The target is a DUF6970 domain-containing protein from Hymenobacter, and the sequence used here may be just one domain of it. The site of interest combines a patch of strands, the glycine-rich loops around them and a short helical stretch.

Target sequence: MKRILYFLLAGAASSLVSACDEVDIAKNTPTCIRTQTEEFARSAACTTDNRTIGASVKEYRFQGQTVYVLDQGSCISDGSAQVISENCQRLGFLGGFAGNTIINGESFDKAEYQRTIWQK

The binder is a nanobody that starts as: EVQLVESGGGLVQPGGSLRLSCAASGFTISDYGMSWVRQAPGKGLEWIGRIDTGGRTLYNPSLQSLVTISRDNSKNTLYLQMNSLRAEDTATYYCAREFPGLTTLGYWGQGTTVTVSS

Predicted starting complex, target first:
Amino acid sequence: MKRILYFLLAGAASSLVSACDEVDIAKNTPTCIRTQTEEFARSAACTTDNRTIGASVKEYRFQGQTVYVLDQGSCISDGSAQVISENCQRLGFLGGFAGNTIINGESFDKAEYQRTIWQK
Amino acid sequence: EVQLVESGGGLVQPGGSLRLSCAASGFTISDYGMSWVRQAPGKGLEWIGRIDTGGRTLYNPSLQSLVTISRDNSKNTLYLQMNSLRAEDTATYYCAREFPGLTTLGYWGQGTTVTVSS
């Protein structure tokens, strides 16, 4: 009985992993992507609520490689999204009012969503 | 080729209503998130709202009571209904399409101009 309660208190300590201030980043994320996501999370303005889709970092397959997109969220209408490789090399920017759709010579419409790394 | 063509703008009196259309080609509008954005003379862009692939709408809170976004999938057309128009609603109105899975707007129409004047 008391050992089970002690394990429940230790299990309650795991709720520190969901601490309000921590950036909750998906497992198996390359270290450089984790770092850039933490920096982006601190500066990103859009927070998800019933009126807004917040900023995010999302993983895609594109041109045979894994890429990451730093999306500013729906509260920034002419924002651009940075696209970076799994080695954190900048591949380009999507959107802006100029409406760029091309990364490395190919439309990003061809990219396949894999997972969300982080969502504000 | 993805194209978005807005129409339905024009001169309207204060208190009036107007429905704008956005004819899409080169893609099926129900497969992507779509937004309306406006730019008043001498001002920056202001997001109006979006409709997602499932048809759920989200609006700029300051405009929520004045606008309704809808679509007709059989016509591949997005709509913006505007009511109780005021002089400050004078702007160029754009429709735009998201990239898959992003809120980033990559494809924009040329815009249609609405003038609210007595």

Residues are numbered sequentially along each chain, not by an antibody scheme. Every structure and binding outcome described here is computed rather than measured.

In the starting model, the binder's CDR3 lies across the strands around target Tyr60, Asp71 and Leu94 and reaches Asp109 in the helix. CDR2 meets target Arg51 and Ile53, while framework residues rest against target Ser77, Asp78 and Phe97. Each mutant is made from, and compared with, the best design so far, called the reference.

Changing binder Thr103 to Asn gives a predicted loss in binding. In CDR3, the threonine sits against target Ile53 and hydrogen-bonds to Asp71 and the backbone of Gly73 and Ser74. Of these bonds, asparagine keeps only the backbone link to Asp71, and neighboring binder Thr104 loses its own. The threonine hydroxyl seems to fit a polar niche that the longer amide cannot.

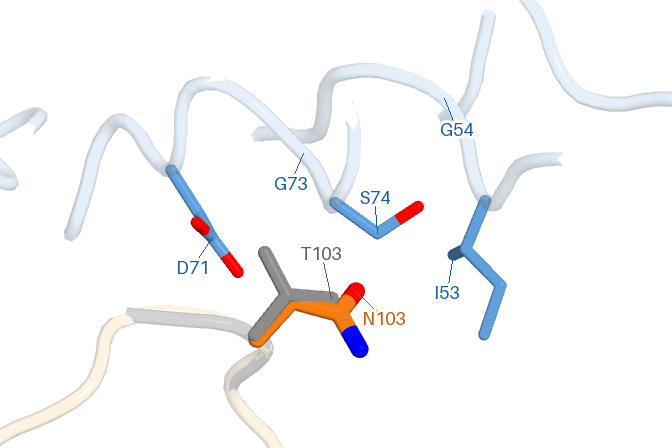
Thr103 to Asn, with the old side chain gray, the new one orange and target residues, including Ile53, Asp71, Gly73 and Ser74, blue. Dashes in these pictures mark polar contacts in a single prediction; the text counts only contacts that most of the models share.

Introducing Leu102 to Lys into the binder sharply lowers its predicted affinity. This CDR3 leucine lies against target Tyr60, Val69 and Asp71, and the mutant cannot be placed reliably on the target. Burying a charge on this largely nonpolar patch is probably costly, even with an aspartate nearby.

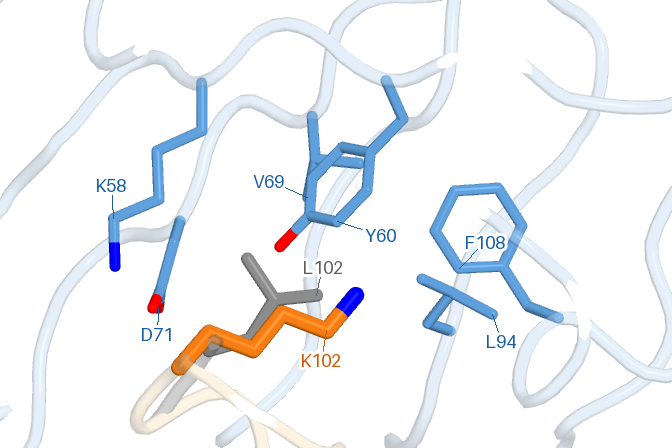
Leu102 to Lys among target Lys58, Tyr60, Val69, Asp71, Leu94 and Phe108.

The change of binder Pro100 to Arg is computed to favor binding. Either residue bonds through the CDR3 backbone to target Tyr60, so the contacts do not explain the gain. A less constrained backbone or attraction to nearby target Asp109 might contribute. Arg100 joins the reference.

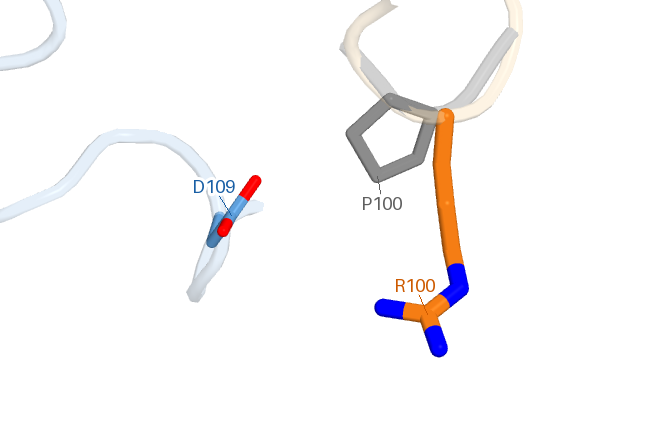
Pro100 to Arg beside target Asp109.

For binder Gly106 to Ala, the modelled outcome is a loss. This CDR3 glycine only grazes target Gly95, Gly99, Asn100 and Thr101, and alanine stays in faint contact with Gly99 and Thr101. Such light contacts explain little, though the loop may need glycine's flexibility.

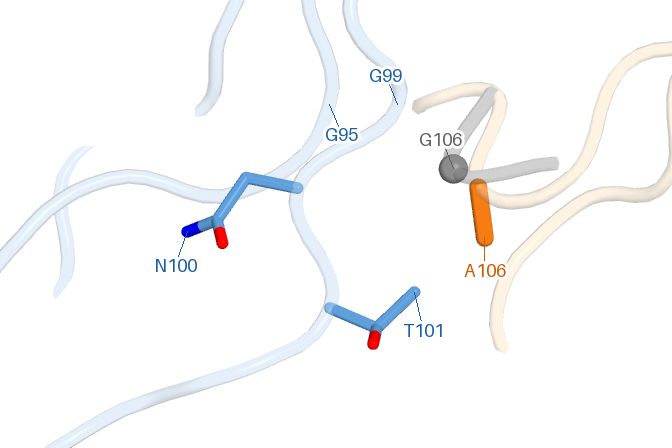
Gly106 to Ala near target Gly95, Gly99, Asn100 and Thr101.

Changing binder Thr103 to Met and Thr104 to Tyr together greatly lowers the expected affinity. Both threonines hydrogen-bond to target Asp71, and Thr104 also fits against target Ala81 and Leu94. No dependable bound arrangement emerges for the mutant. The larger side chains plausibly crowd this area, but their effects cannot be separated.

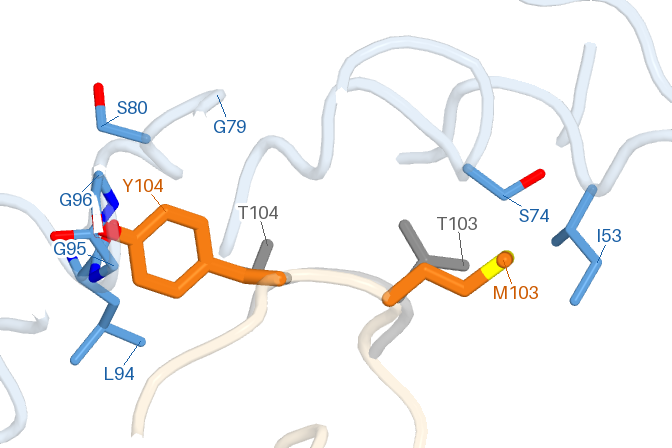
Thr103 to Met and Thr104 to Tyr, laid onto the reference's pose, with target residues including Ile53, Ser74 and Leu94.

The predicted effect of binder Gly101 to Asn is favorable. The CDR3 backbone keeps its hydrogen bond to target Lys58, and the new side chain reaches target Tyr113. That added packing, which glycine has no side chain to supply, is the likely benefit. Asn101 is carried forward with Arg100.

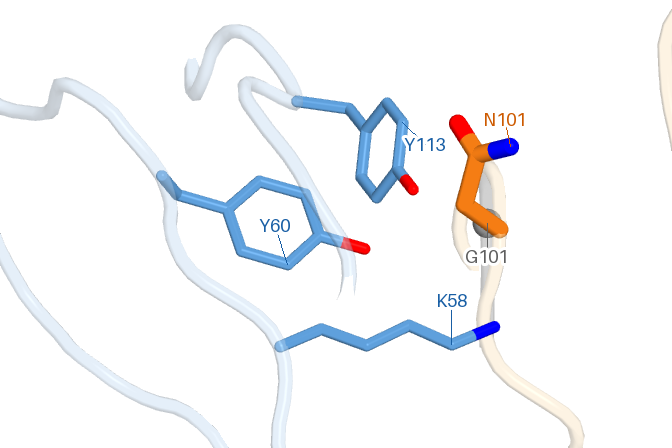
Gly101 to Asn with target Lys58, Tyr60 and Tyr113.

For binder Gly33 to Ala with Leu58 to Tyr, the computed outcome is a gain. Position 33, in CDR1, has no lasting target contact before or after. In CDR2, the leucine touches target Arg51, Thr52 and Ile53, whereas the tyrosine concentrates on Arg51, and aromatic rings often pair well with arginine.

Elsewhere, binder Leu105 and Trp108 pick up contact with target Ser77 as binder Trp47 gives it up, and binder Arg50 eases away from target Ile53. Neither change can be credited alone, and both enter the reference.

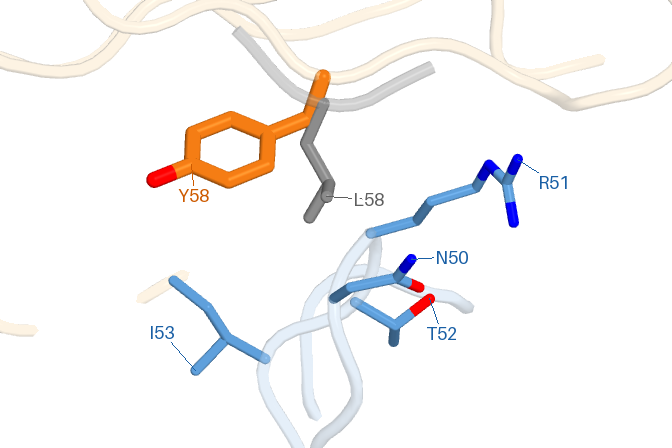
Leu58 to Tyr with target Asn50, Arg51, Thr52 and Ile53.

Introducing Arg97 to Ser into the binder cuts its predicted affinity steeply. The arginine, at the base of CDR3, forms a salt bridge with target Asp109. Serine has neither the charge nor the reach for this, which may be why the mutant finds no convincing position on the target.

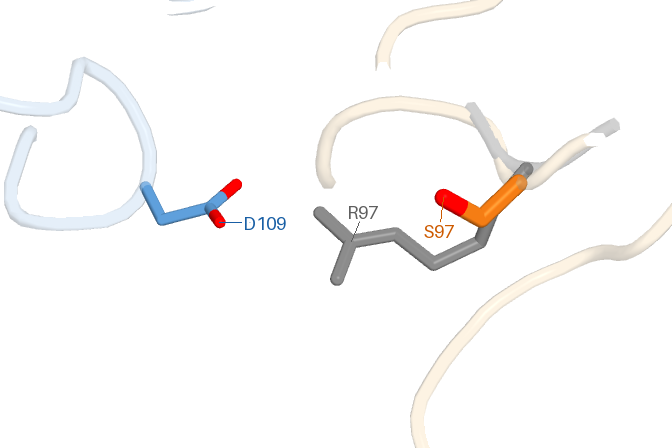
Arg97 to Ser beside target Asp109.

Changing binder Tyr58 to Glu is modelled as unfavorable. Glutamate still lies against target Arg51 but forms no salt bridge, and binder Pro61 loses its contact with that arginine. An opposite charge is apparently no substitute for the broad ring.

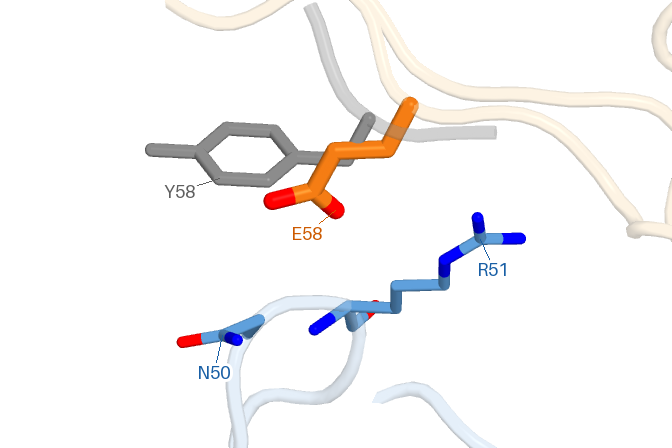
Tyr58 to Glu with target Asn50 and Arg51.

Reverting binder Arg100 to Pro brings a predicted loss. The backbone bond to target Tyr60 persists, so the contacts again offer no reason. The reversal does show that the preference for arginine survives the changes adopted since.

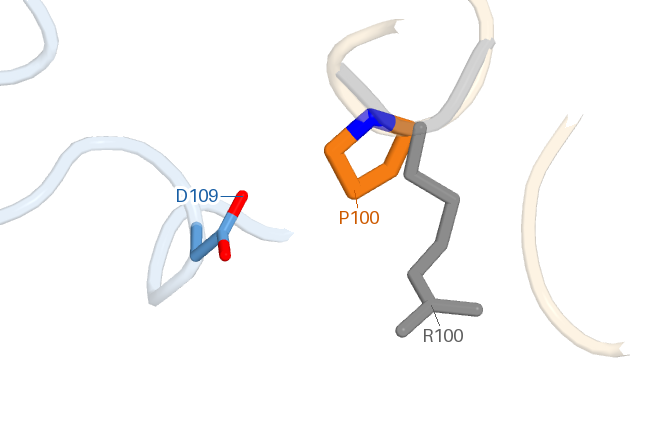
Arg100 to Pro beside target Asp109.

Combining Tyr58 to His with Tyr107 to Thr greatly lowers the binder's computed affinity. Histidine keeps target Arg51 and adds Ile53. In CDR3, Tyr107 rests on target Thr101 and Asp109 and hydrogen-bonds to the latter, whereas threonine merely brushes Thr101. Target Ser77 also trades binder Leu105 and Trp108 for Trp47, and Trp108 loses a bond to the backbone of target Gly96. Losing the Tyr107 contacts is a plausible cause, though this pair does not isolate it.

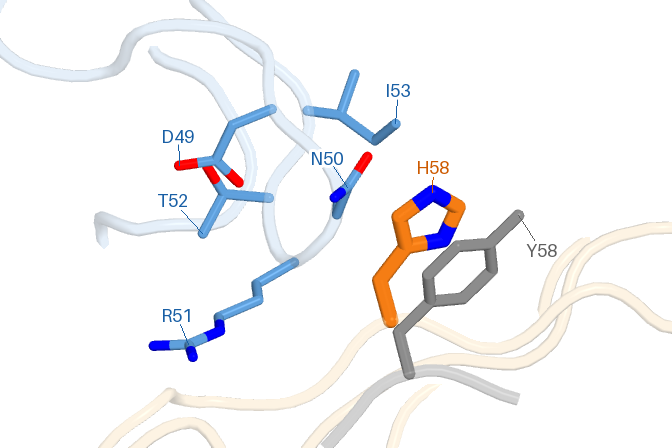
Tyr58 to His along the target stretch from Asp49 to Ile53.

Binder Thr103 to Ser with Gly106 to Ala is predicted to be strongly unfavorable. Serine preserves most of threonine's contacts but drops the bond to target Gly73, and binder Thr104 loses its backbone bond to target Asp71. Position 106 still just skims the target. Alanine there was already a loss in an earlier reference, so serine's share is uncertain.

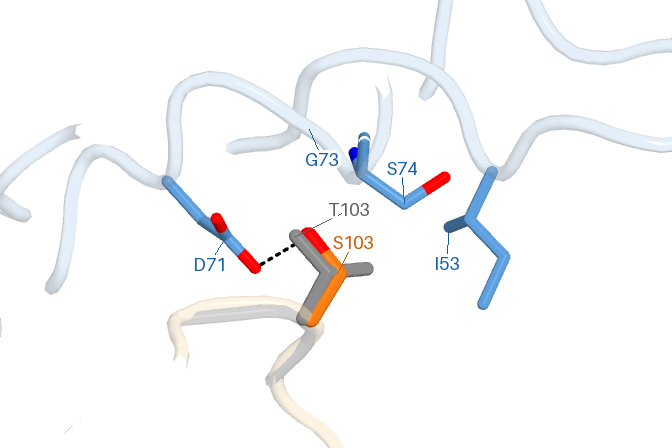
Thr103 to Ser with target Ile53, Asp71, Gly73 and Ser74.

For binder Arg50 to Met with Leu105 to Thr, the modelled outcome is a large loss. In CDR2, methionine settles against target Ile53, which the arginine hardly reaches. In CDR3, threonine gives up leucine's contact with target Ser77 and only skirts Gly95, Gly96 and Gly99. Binder Trp108 also leaves Ser77, while binder Trp47 gains a backbone bond to it. The extra CDR2 packing apparently fails to compensate, although either change could be responsible.

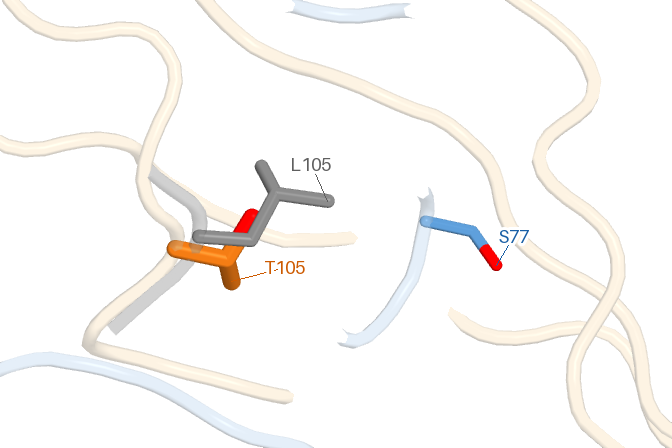
Leu105 to Thr beside target Ser77.

Introducing Asn101 to Glu leaves the binder's predicted affinity about the same. Glutamate keeps both the backbone bond to target Lys58 and the packing against Tyr113, suggesting that reaching this ring matters more than charge. The reference retains Asn101.

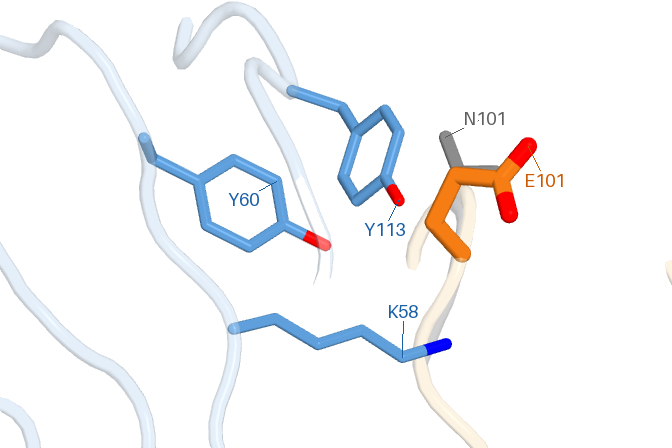
Asn101 to Glu with target Lys58, Tyr60 and Tyr113.

The computed effect of binder Tyr107 to Asn is strongly unfavorable. Asparagine loses target Asp109 and scarcely meets Thr101. Binder Tyr94 also parts from target Phe97, and binder Leu105 and Trp108 from target Ser77, although binder Arg100 gains a bond to the Asp109 backbone. This single change suggests that the tyrosine both holds its own patch and steadies the wider interface.

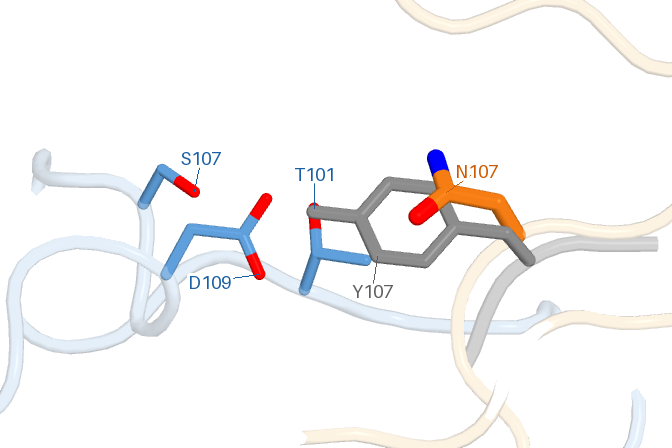
Tyr107 to Asn with target Thr101, Ser107 and Asp109.

Binder Thr103 to Asn, now made in the current reference, is again a predicted loss. Asparagine keeps the packing against target Ile53, Gly73 and Ser74 and the backbone link to Asp71, but not threonine's side-chain hydrogen bonds. Filling the space seems insufficient without them.

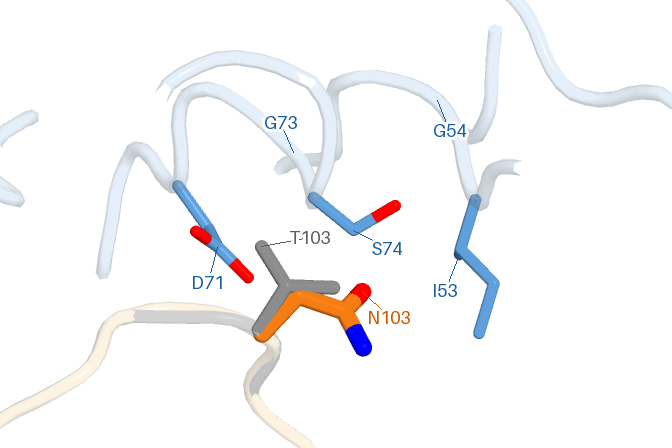
Thr103 to Asn with target Ile53, Gly54, Asp71, Gly73 and Ser74.

Changing binder Phe99 to His and Asn101 to Pro sharply lowers the expected affinity. In the reference, Phe99 of CDR3 nestles among target Leu94, Thr101 and Phe108, while binder Asn101 bonds to target Lys58 and touches Tyr113. The mutant yields no trustworthy complex. Histidine is more polar than phenylalanine, and proline restricts the backbone and removes its amide hydrogen, so either could do the damage.

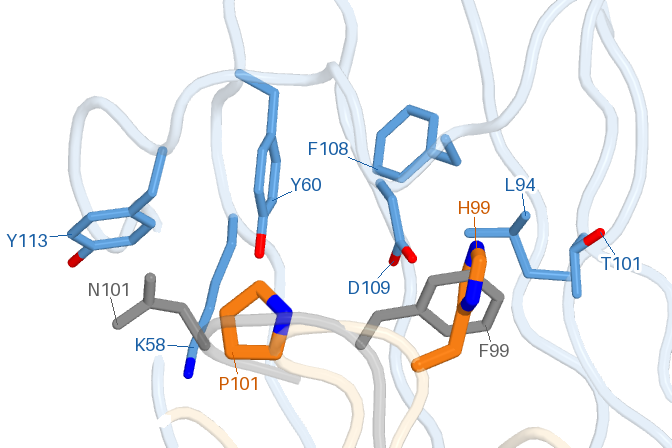
Phe99 to His and Asn101 to Pro, laid onto the reference's pose, with target residues including Lys58, Leu94, Phe108 and Tyr113.

Binder Leu102 to Arg is predicted to be strongly unfavorable. The leucine contacts target Lys58, Tyr60, Val69 and Asp71, and with arginine the binder's placement becomes uncertain. As with lysine, a long, positively charged side chain probably suits this partly buried spot poorly.

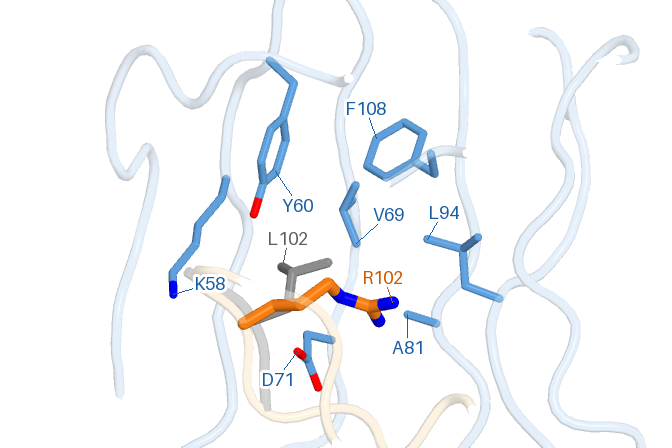
Leu102 to Arg among target residues including Lys58, Tyr60, Val69 and Asp71.

The best design overall carries Gly33 to Ala, Leu58 to Tyr, Pro100 to Arg and Gly101 to Asn. It is predicted to bind far better than the starting nanobody, and its interface is modelled with confidence.

Final sequence: EVQLVESGGGLVQPGGSLRLSCAASGFTISDYAMSWVRQAPGKGLEWIGRIDTGGRTYYNPSLQSLVTISRDNSKNTLYLQMNSLRAEDTATYYCAREFRNLTTLGYWGQGTTVTVSS

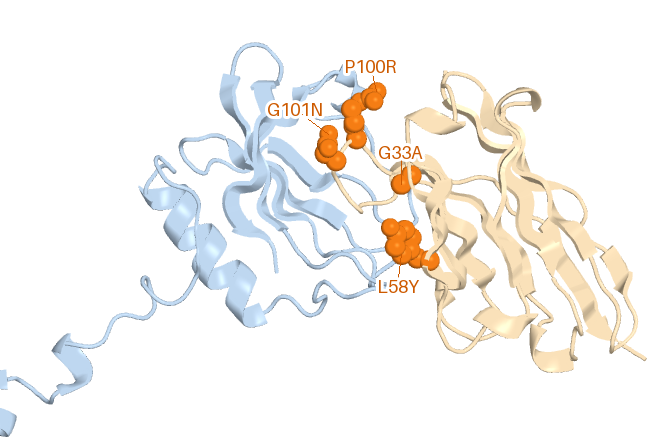
The whole final complex, with the target pale blue, the binder pale orange and the side chains that differ from the start as orange spheres.

The predictions favor a binder whose CDR3 carries the interface. They call for arginine at 97 and tyrosine at 107 to engage target Asp109, a nonpolar leucine at 102 against target Tyr60 and Val69, and threonine at 103 to bond with target Asp71 and the adjoining loop. Binder Phe99 and Thr104, on target Leu94, and binder Leu105, on target Ser77, also look worth keeping, though each was changed only as part of a pair.

Around this core, the models prefer arginine to proline at binder position 100, glycine to alanine at 106, and an asparagine or glutamate at 101 that reaches target Tyr113. Tyrosine at binder position 58, adopted together with Ala33, suits target Arg51 better than glutamate does. The predictions argue against a positive charge at binder position 102, short side chains at 97 or 107, and larger residues in place of the threonines that meet target Asp71.